Client: The target is an acyl-CoA thioesterase from Tianweitania.

Target sequence: MTTIQAPESYPFHKTEGLRYSDTDRQGHVNNAVFATLLESGRVGIIYENGLSIAAKGCAFVIARVEIDFRAELTWPGTVDVATAVTRIGRSSVELSQALFQNNRCAALSRSVVVQMNEATRRSHELEEPARRSLGQWMIQANLTEGGAAVPA

Starting minibinder: GPSDEASIKLSLTPEYFDELDASSDPREVAERVVKRVAKRRGVTDPGTIEGYVEFLEQELRRVQRRLQ

Consultant: All structures and binding outcomes here are computed rather than measured.

Client: The first step is S7Y+E54L+F55D in the binder. S7 and E54 only graze the target, while F55, in helix 3, nestles among target N31, F34, A35, L38, V65, I67 and F69.

Consultant: The variant is predicted to bind much more weakly, with no reliable pose. Putting a charge in that hydrophobic pocket is the likeliest cause. The starting design remains the reference, our best so far.

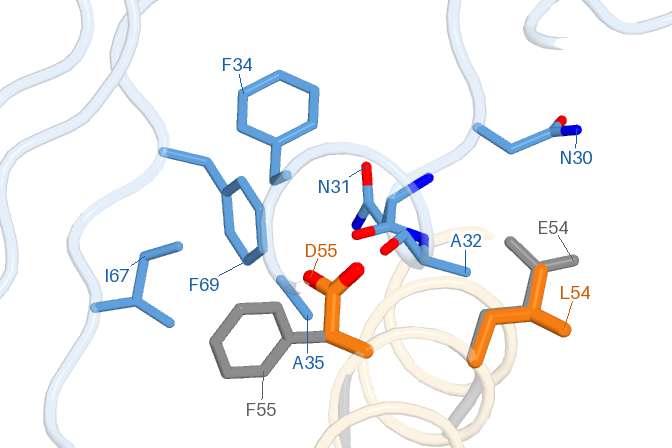
F55D+E54L overlaid on the reference pose near target N31, F34 and F69, with old side chains gray, new ones orange and target residues blue. Only one of the repeated predictions is pictured each time, with dashes for its possible hydrogen bonds; the text goes by what most predictions agree on, which may be fewer bonds.

Client: What about S3V+L12D+R66E? S3 has no lasting contact, L12 brushes target I62 to R64, and R66 touches target V61 and hydrogen-bonds to the F60 backbone.

Consultant: The modelled interaction gets far weaker, and placement is uncertain. Either new acid may suit this nonpolar stretch poorly.

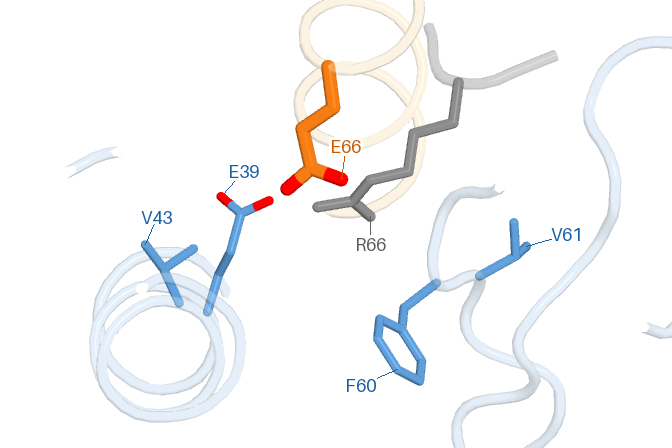
R66E overlaid on the reference pose near target F60 and V61.

Client: And K9R+L10V+R65Q? In the binder's strand, K9 rests on target E66 and L10 skims V65 and E66. Binder R65 has no steady partner.

Consultant: This is predicted to bind better and becomes the reference. R9 and V10 touch the target only lightly, Q65 stays free, and binder R62 and R66 lose contacts with target T36 and V61, respectively. The contacts don't explain the gain.

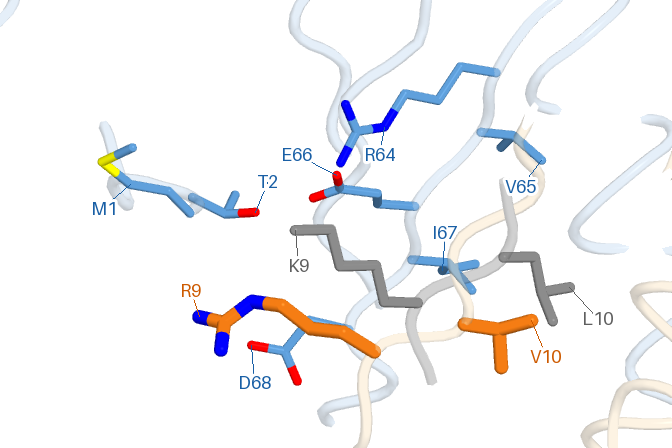
K9R+L10V beside target V65, E66 and I67.

Client: Next is A6R+D21L+E54D. Loop residue A6 grazes target F69, D21 in helix 1 has no regular contact, and E54 hydrogen-bonds to the backbone of target N31.

Consultant: The step is computed to be favorable, and all three substitutions enter the reference. R6 lies against target F69 and pairs with its backbone, L21 leans on target R121, and D54 hydrogen-bonds to target N30. Added packing at separate sites may help, though no substitution can be credited alone.

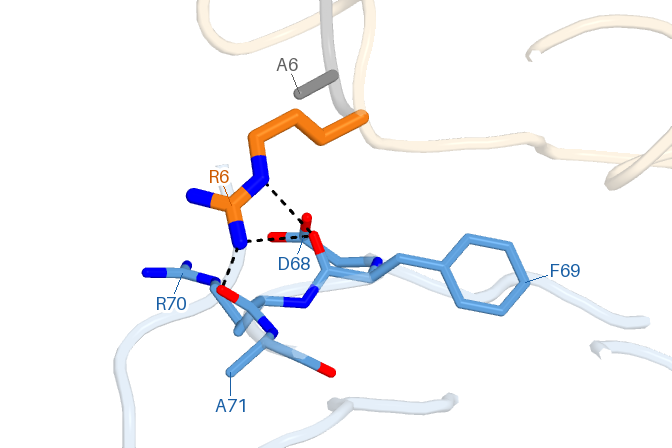
A6R near target F69 and R70, with the old binder overlaid on the new pose.

Client: How does R6T+L21Q+R62H fare? R6 and L21 hold those contacts, and R62 forms a salt bridge with target E39.

Consultant: It is predicted to bind worse. T6 keeps the backbone bond without the packing, Q21 hardly reaches target R121, and H62 touches target T36 but trades the bridge for a hydrogen bond. These losses probably add up.

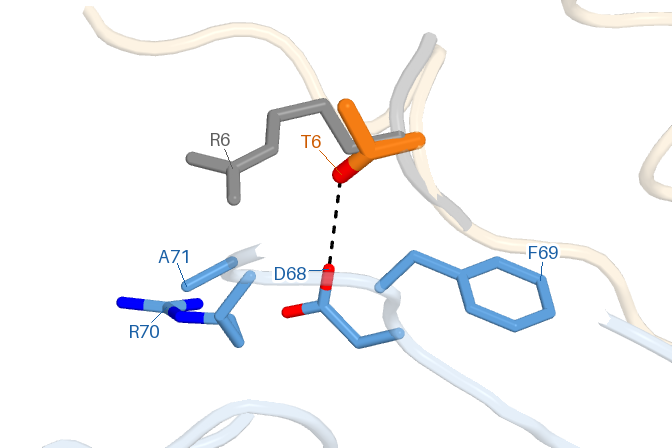
R6T beside target D68, F69 and R70.

Client: Consider D54Y+E59R+R66H, all in helix 3. D54 and R66 hydrogen-bond to target N30 and Y47, respectively, and E59 bridges to target R42.

Consultant: That is predicted to be severely damaging, leaving no dependable pose. An arginine facing target R42 plausibly turns attraction into repulsion.

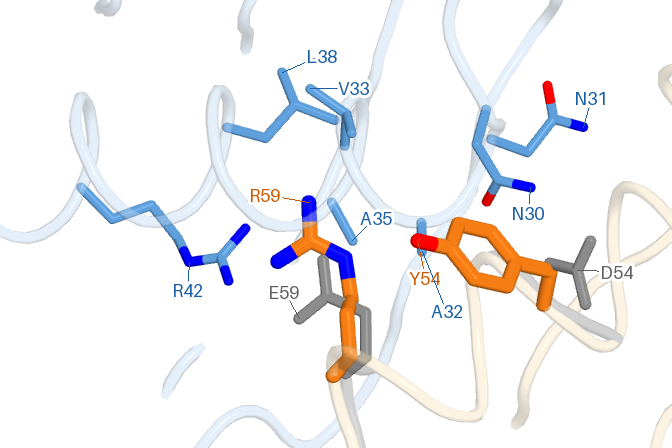
D54Y+E59R overlaid on the reference pose near target N30 and R42.

Client: What of I8K+L21E+Y52I? I8 pairs backbones with target I67, L21 meets target R121, and Y52 rests against target F69.

Consultant: Predicted binding is far worse, and the binder cannot be placed reliably. Lysine may unsettle the strand pairing, while isoleucine gives up an aromatic contact.

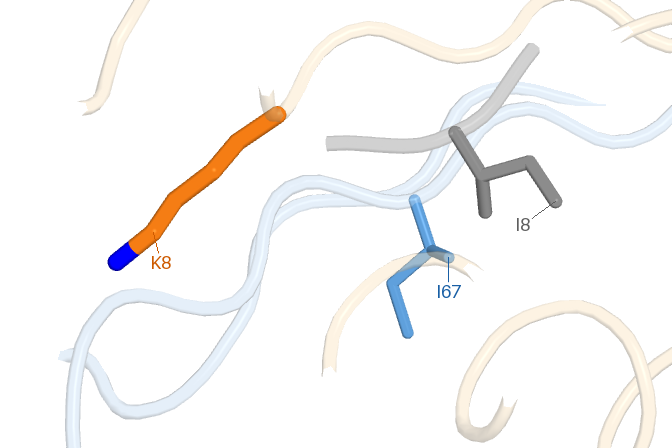
I8K overlaid on the reference pose beside target I67.

Client: And L21E+Y52M, changing those same partners of target R121 and F69?

Consultant: The modelled interaction gets weaker. E21 gains a salt bridge to target R121, but M52 leaves target F69, and binder L67 stops packing against target V61. The bridge apparently cannot offset the lost packing.

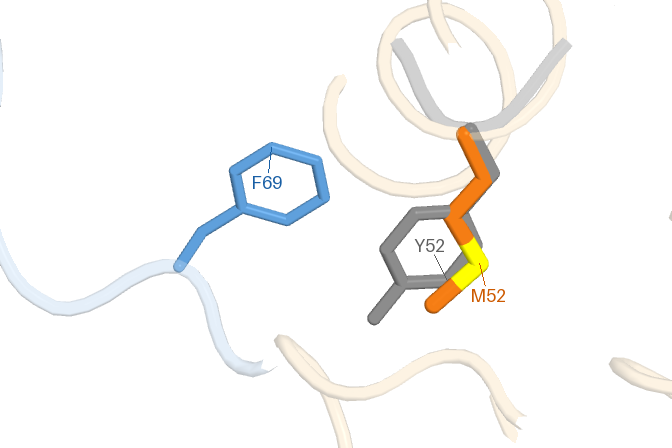
Y52M beside target F69.

Client: Take R6H+L21E+R62A. The old residues engage target F69, R121 and E39, respectively.

Consultant: This is computed to be unfavorable. E21 again bridges to R121, but H6 and A62 make only glancing contact. Losing the F69 backbone bond and E39 bridge probably outweighs the new pair.

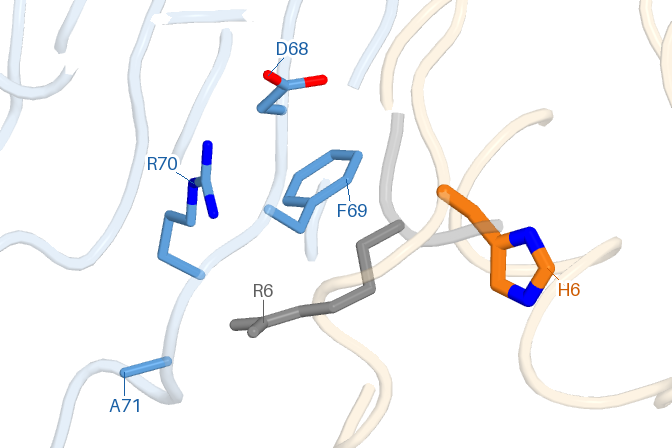
R6H near target D68, F69 and R70.

Client: What happens with L12W+F55Y+Q58R? L12 now sits on target I62 and A63, pairing with the latter's backbone. F55 fills its pocket, and Q58 contacts target A32 and A35 and hydrogen-bonds to T36.

Consultant: The variant is predicted to bind much more weakly. W12 and R58 keep the old contacts, adding a hydrogen bond to target I62 and a bridge to target E39, while Y55 loses target L38. A buried hydroxyl may be costly, but the contacts hardly explain so large a drop.

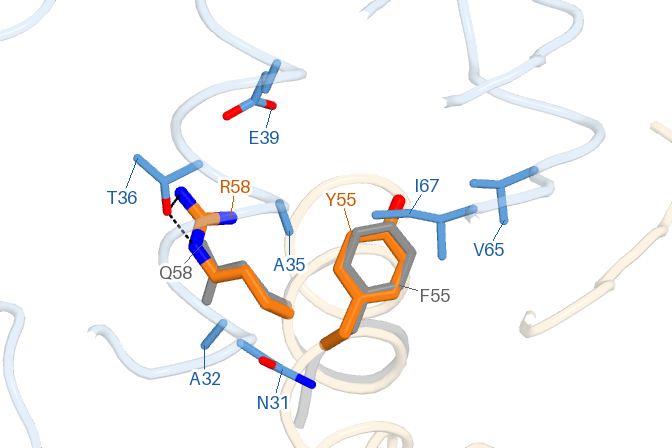
F55Y+Q58R among target A35, T36, E39 and V65.

Client: How about L12K+F17Y? L12 covers target I62 and A63, and F17, in helix 1, touches target V61.

Consultant: It is computed to be strongly unfavorable, with no trustworthy pose. Both substitutions bring polar groups to a patch that seems to prefer hydrocarbon.

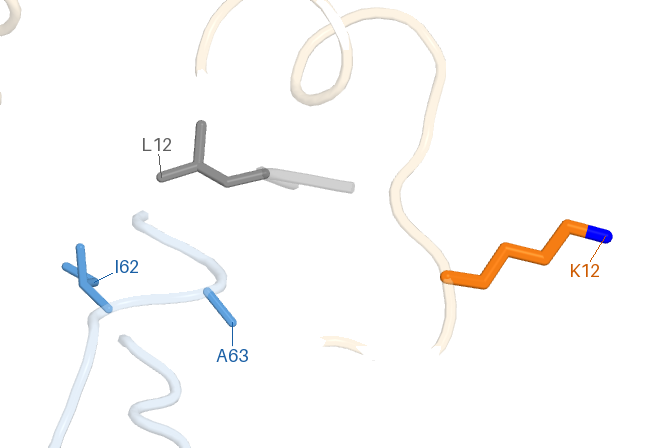
L12K overlaid on the reference pose beside target I62 and A63.

Client: Then V10T+L12N+L67E? V10 pairs backbones with target V65, L12 covers that same patch, and L67 touches target V61 while its backbone bonds to R121.

Consultant: The modelled interaction weakens greatly, and no clear arrangement emerges. Replacing both leucines with polar residues likely strips away hydrophobic packing.

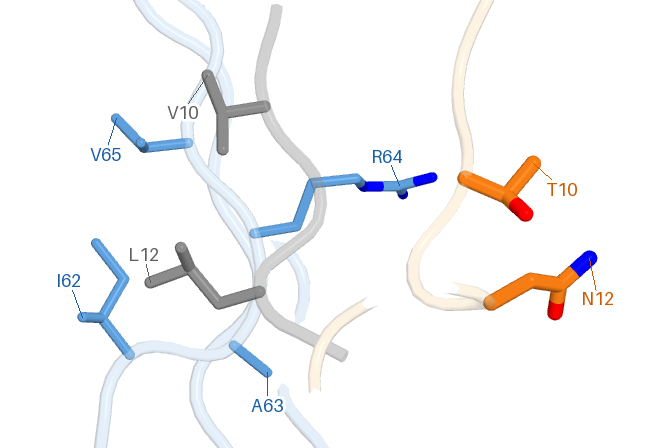
V10T+L12N overlaid on the reference pose near target I62, A63 and V65.

Client: And D4E+S7T+L12Q? D4 has no stable contact, S7 lies against target D68, and L12 against target I62 and A63.

Consultant: This is predicted to bind far worse. E4 stays free and T7 adds a hydrogen bond to D68, while Q12 keeps its backbone bond but loses the packing. That suggests the side chain at position 12 matters beyond strand pairing.

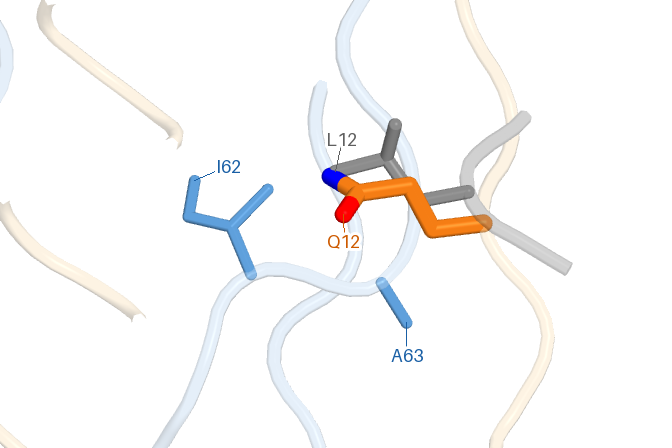
L12Q beside target I62 and A63.

Client: What does S7R+V10F+L21D do? The old residues meet target D68, the V65 backbone and R121, respectively.

Consultant: It is predicted to be highly damaging. R7 shifts to a salt bridge with target E66 and F10 adds packing against V65, but D21 loses R121. Giving up the D68 and R121 contacts may be responsible.

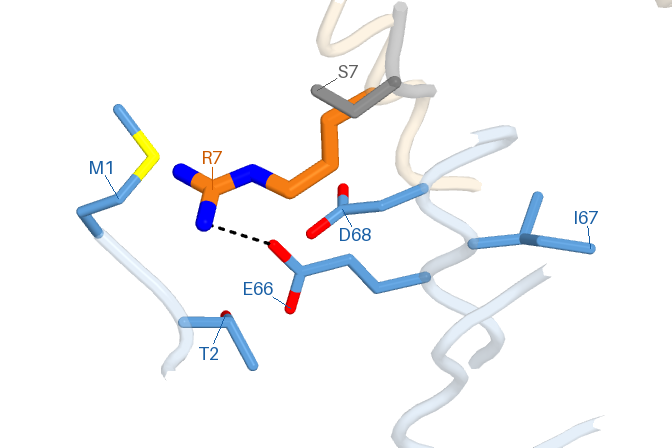
S7R near target E66 and D68.

Client: Next, R6W+Y52L+L67E. R6 and Y52 both touch target F69, and L67 contacts target V61 and R121.

Consultant: Binding is predicted to be much weaker, with the pose unresolved. Disturbed packing around F69 and a charge beside V61 are both plausible causes.

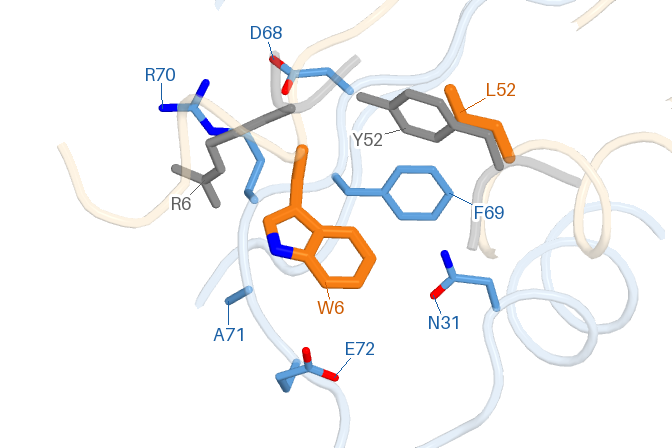
R6W+Y52L around target F69 and R70.

Client: What about F17W+F55L+R62K? F17 meets target V61, F55 occupies the pocket, and R62 bridges to target E39.

Consultant: The step is computed to be very unfavorable and yields no reliable pose. Each substitution keeps its broad chemistry, so shape probably matters: leucine, for instance, may underfill the pocket.

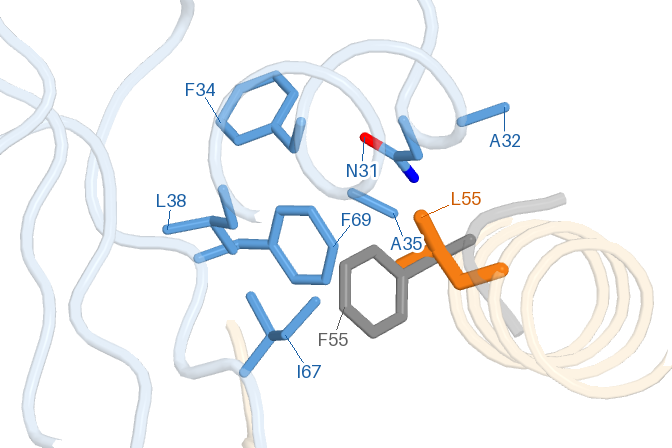
F55L among target F34, L38, I67 and F69.

Client: And V10F+S11D? V10 pairs with the backbone of target V65, and its strand neighbor S11 rests against target R64.

Consultant: This is predicted to bind more tightly and becomes the reference. F10 keeps the backbone bond and adds packing against V65, while D11 forms a salt bridge with R64, although binder L67 slips off target V61. Either gain could contribute. V10F also appeared with S7R+L21D, which suggests those companions caused that earlier drop.

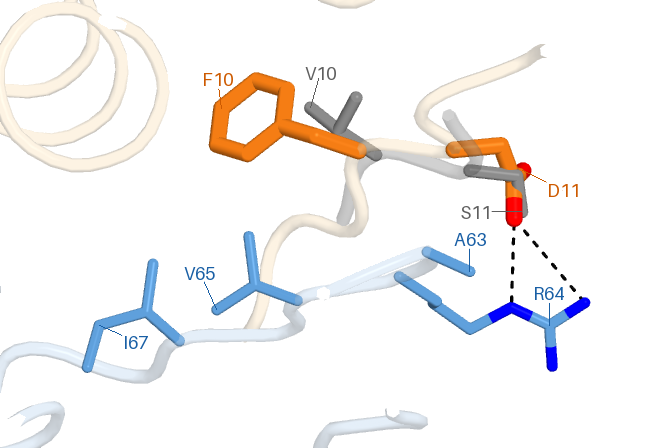
V10F+S11D beside target R64 and V65.

Client: Which design is best overall?

Consultant: The one carrying A6R+K9R+L10F+S11D+D21L+E54D+R65Q. It is predicted to bind far better than the start, with a confidently modelled interface.

Its sequence: GPSDERSIRFDLTPEYFDELLASSDPREVAERVVKRVAKRRGVTDPGTIEGYVDFLEQELRRVQQRLQ

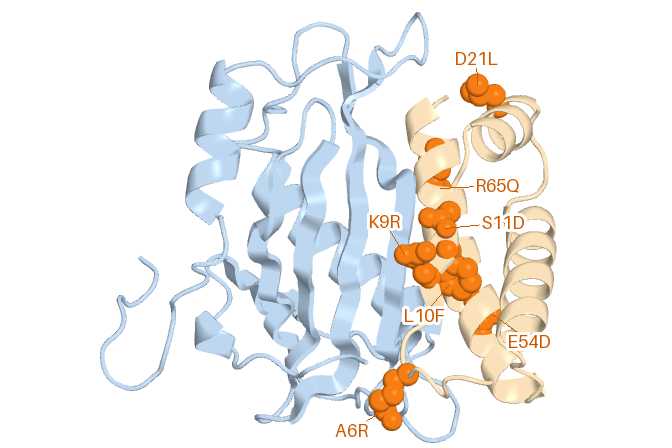
The whole final complex, with the target pale blue, the binder pale orange and side chains that differ from the start as orange spheres.

Client: What does this target want from a binder?

Consultant: The substitutions came in groups, so individual preferences are inferences. The predictions favor a binder strand whose I8, F10 and L12 pair with the backbones of target I67, V65 and A63, with nonpolar packing from positions 10 and 12 and an acid at 11 facing target R64. They also favor F55 in the hydrophobic pocket, aromatic Y52 on target F69, F17 on target V61 and M116, and L21 against target R121.

Around that core, the model favors complementary polar pairs: binder R6, D18, E59 and R62 bridge to target D68, R121, R42 and E39, respectively, and binder Q58 hydrogen-bonds to target T36. The predictions argue against polar residues at binder position 12, replacing F55 or Y52, reversing the charge at 59, and trading established packing for an extra salt bridge.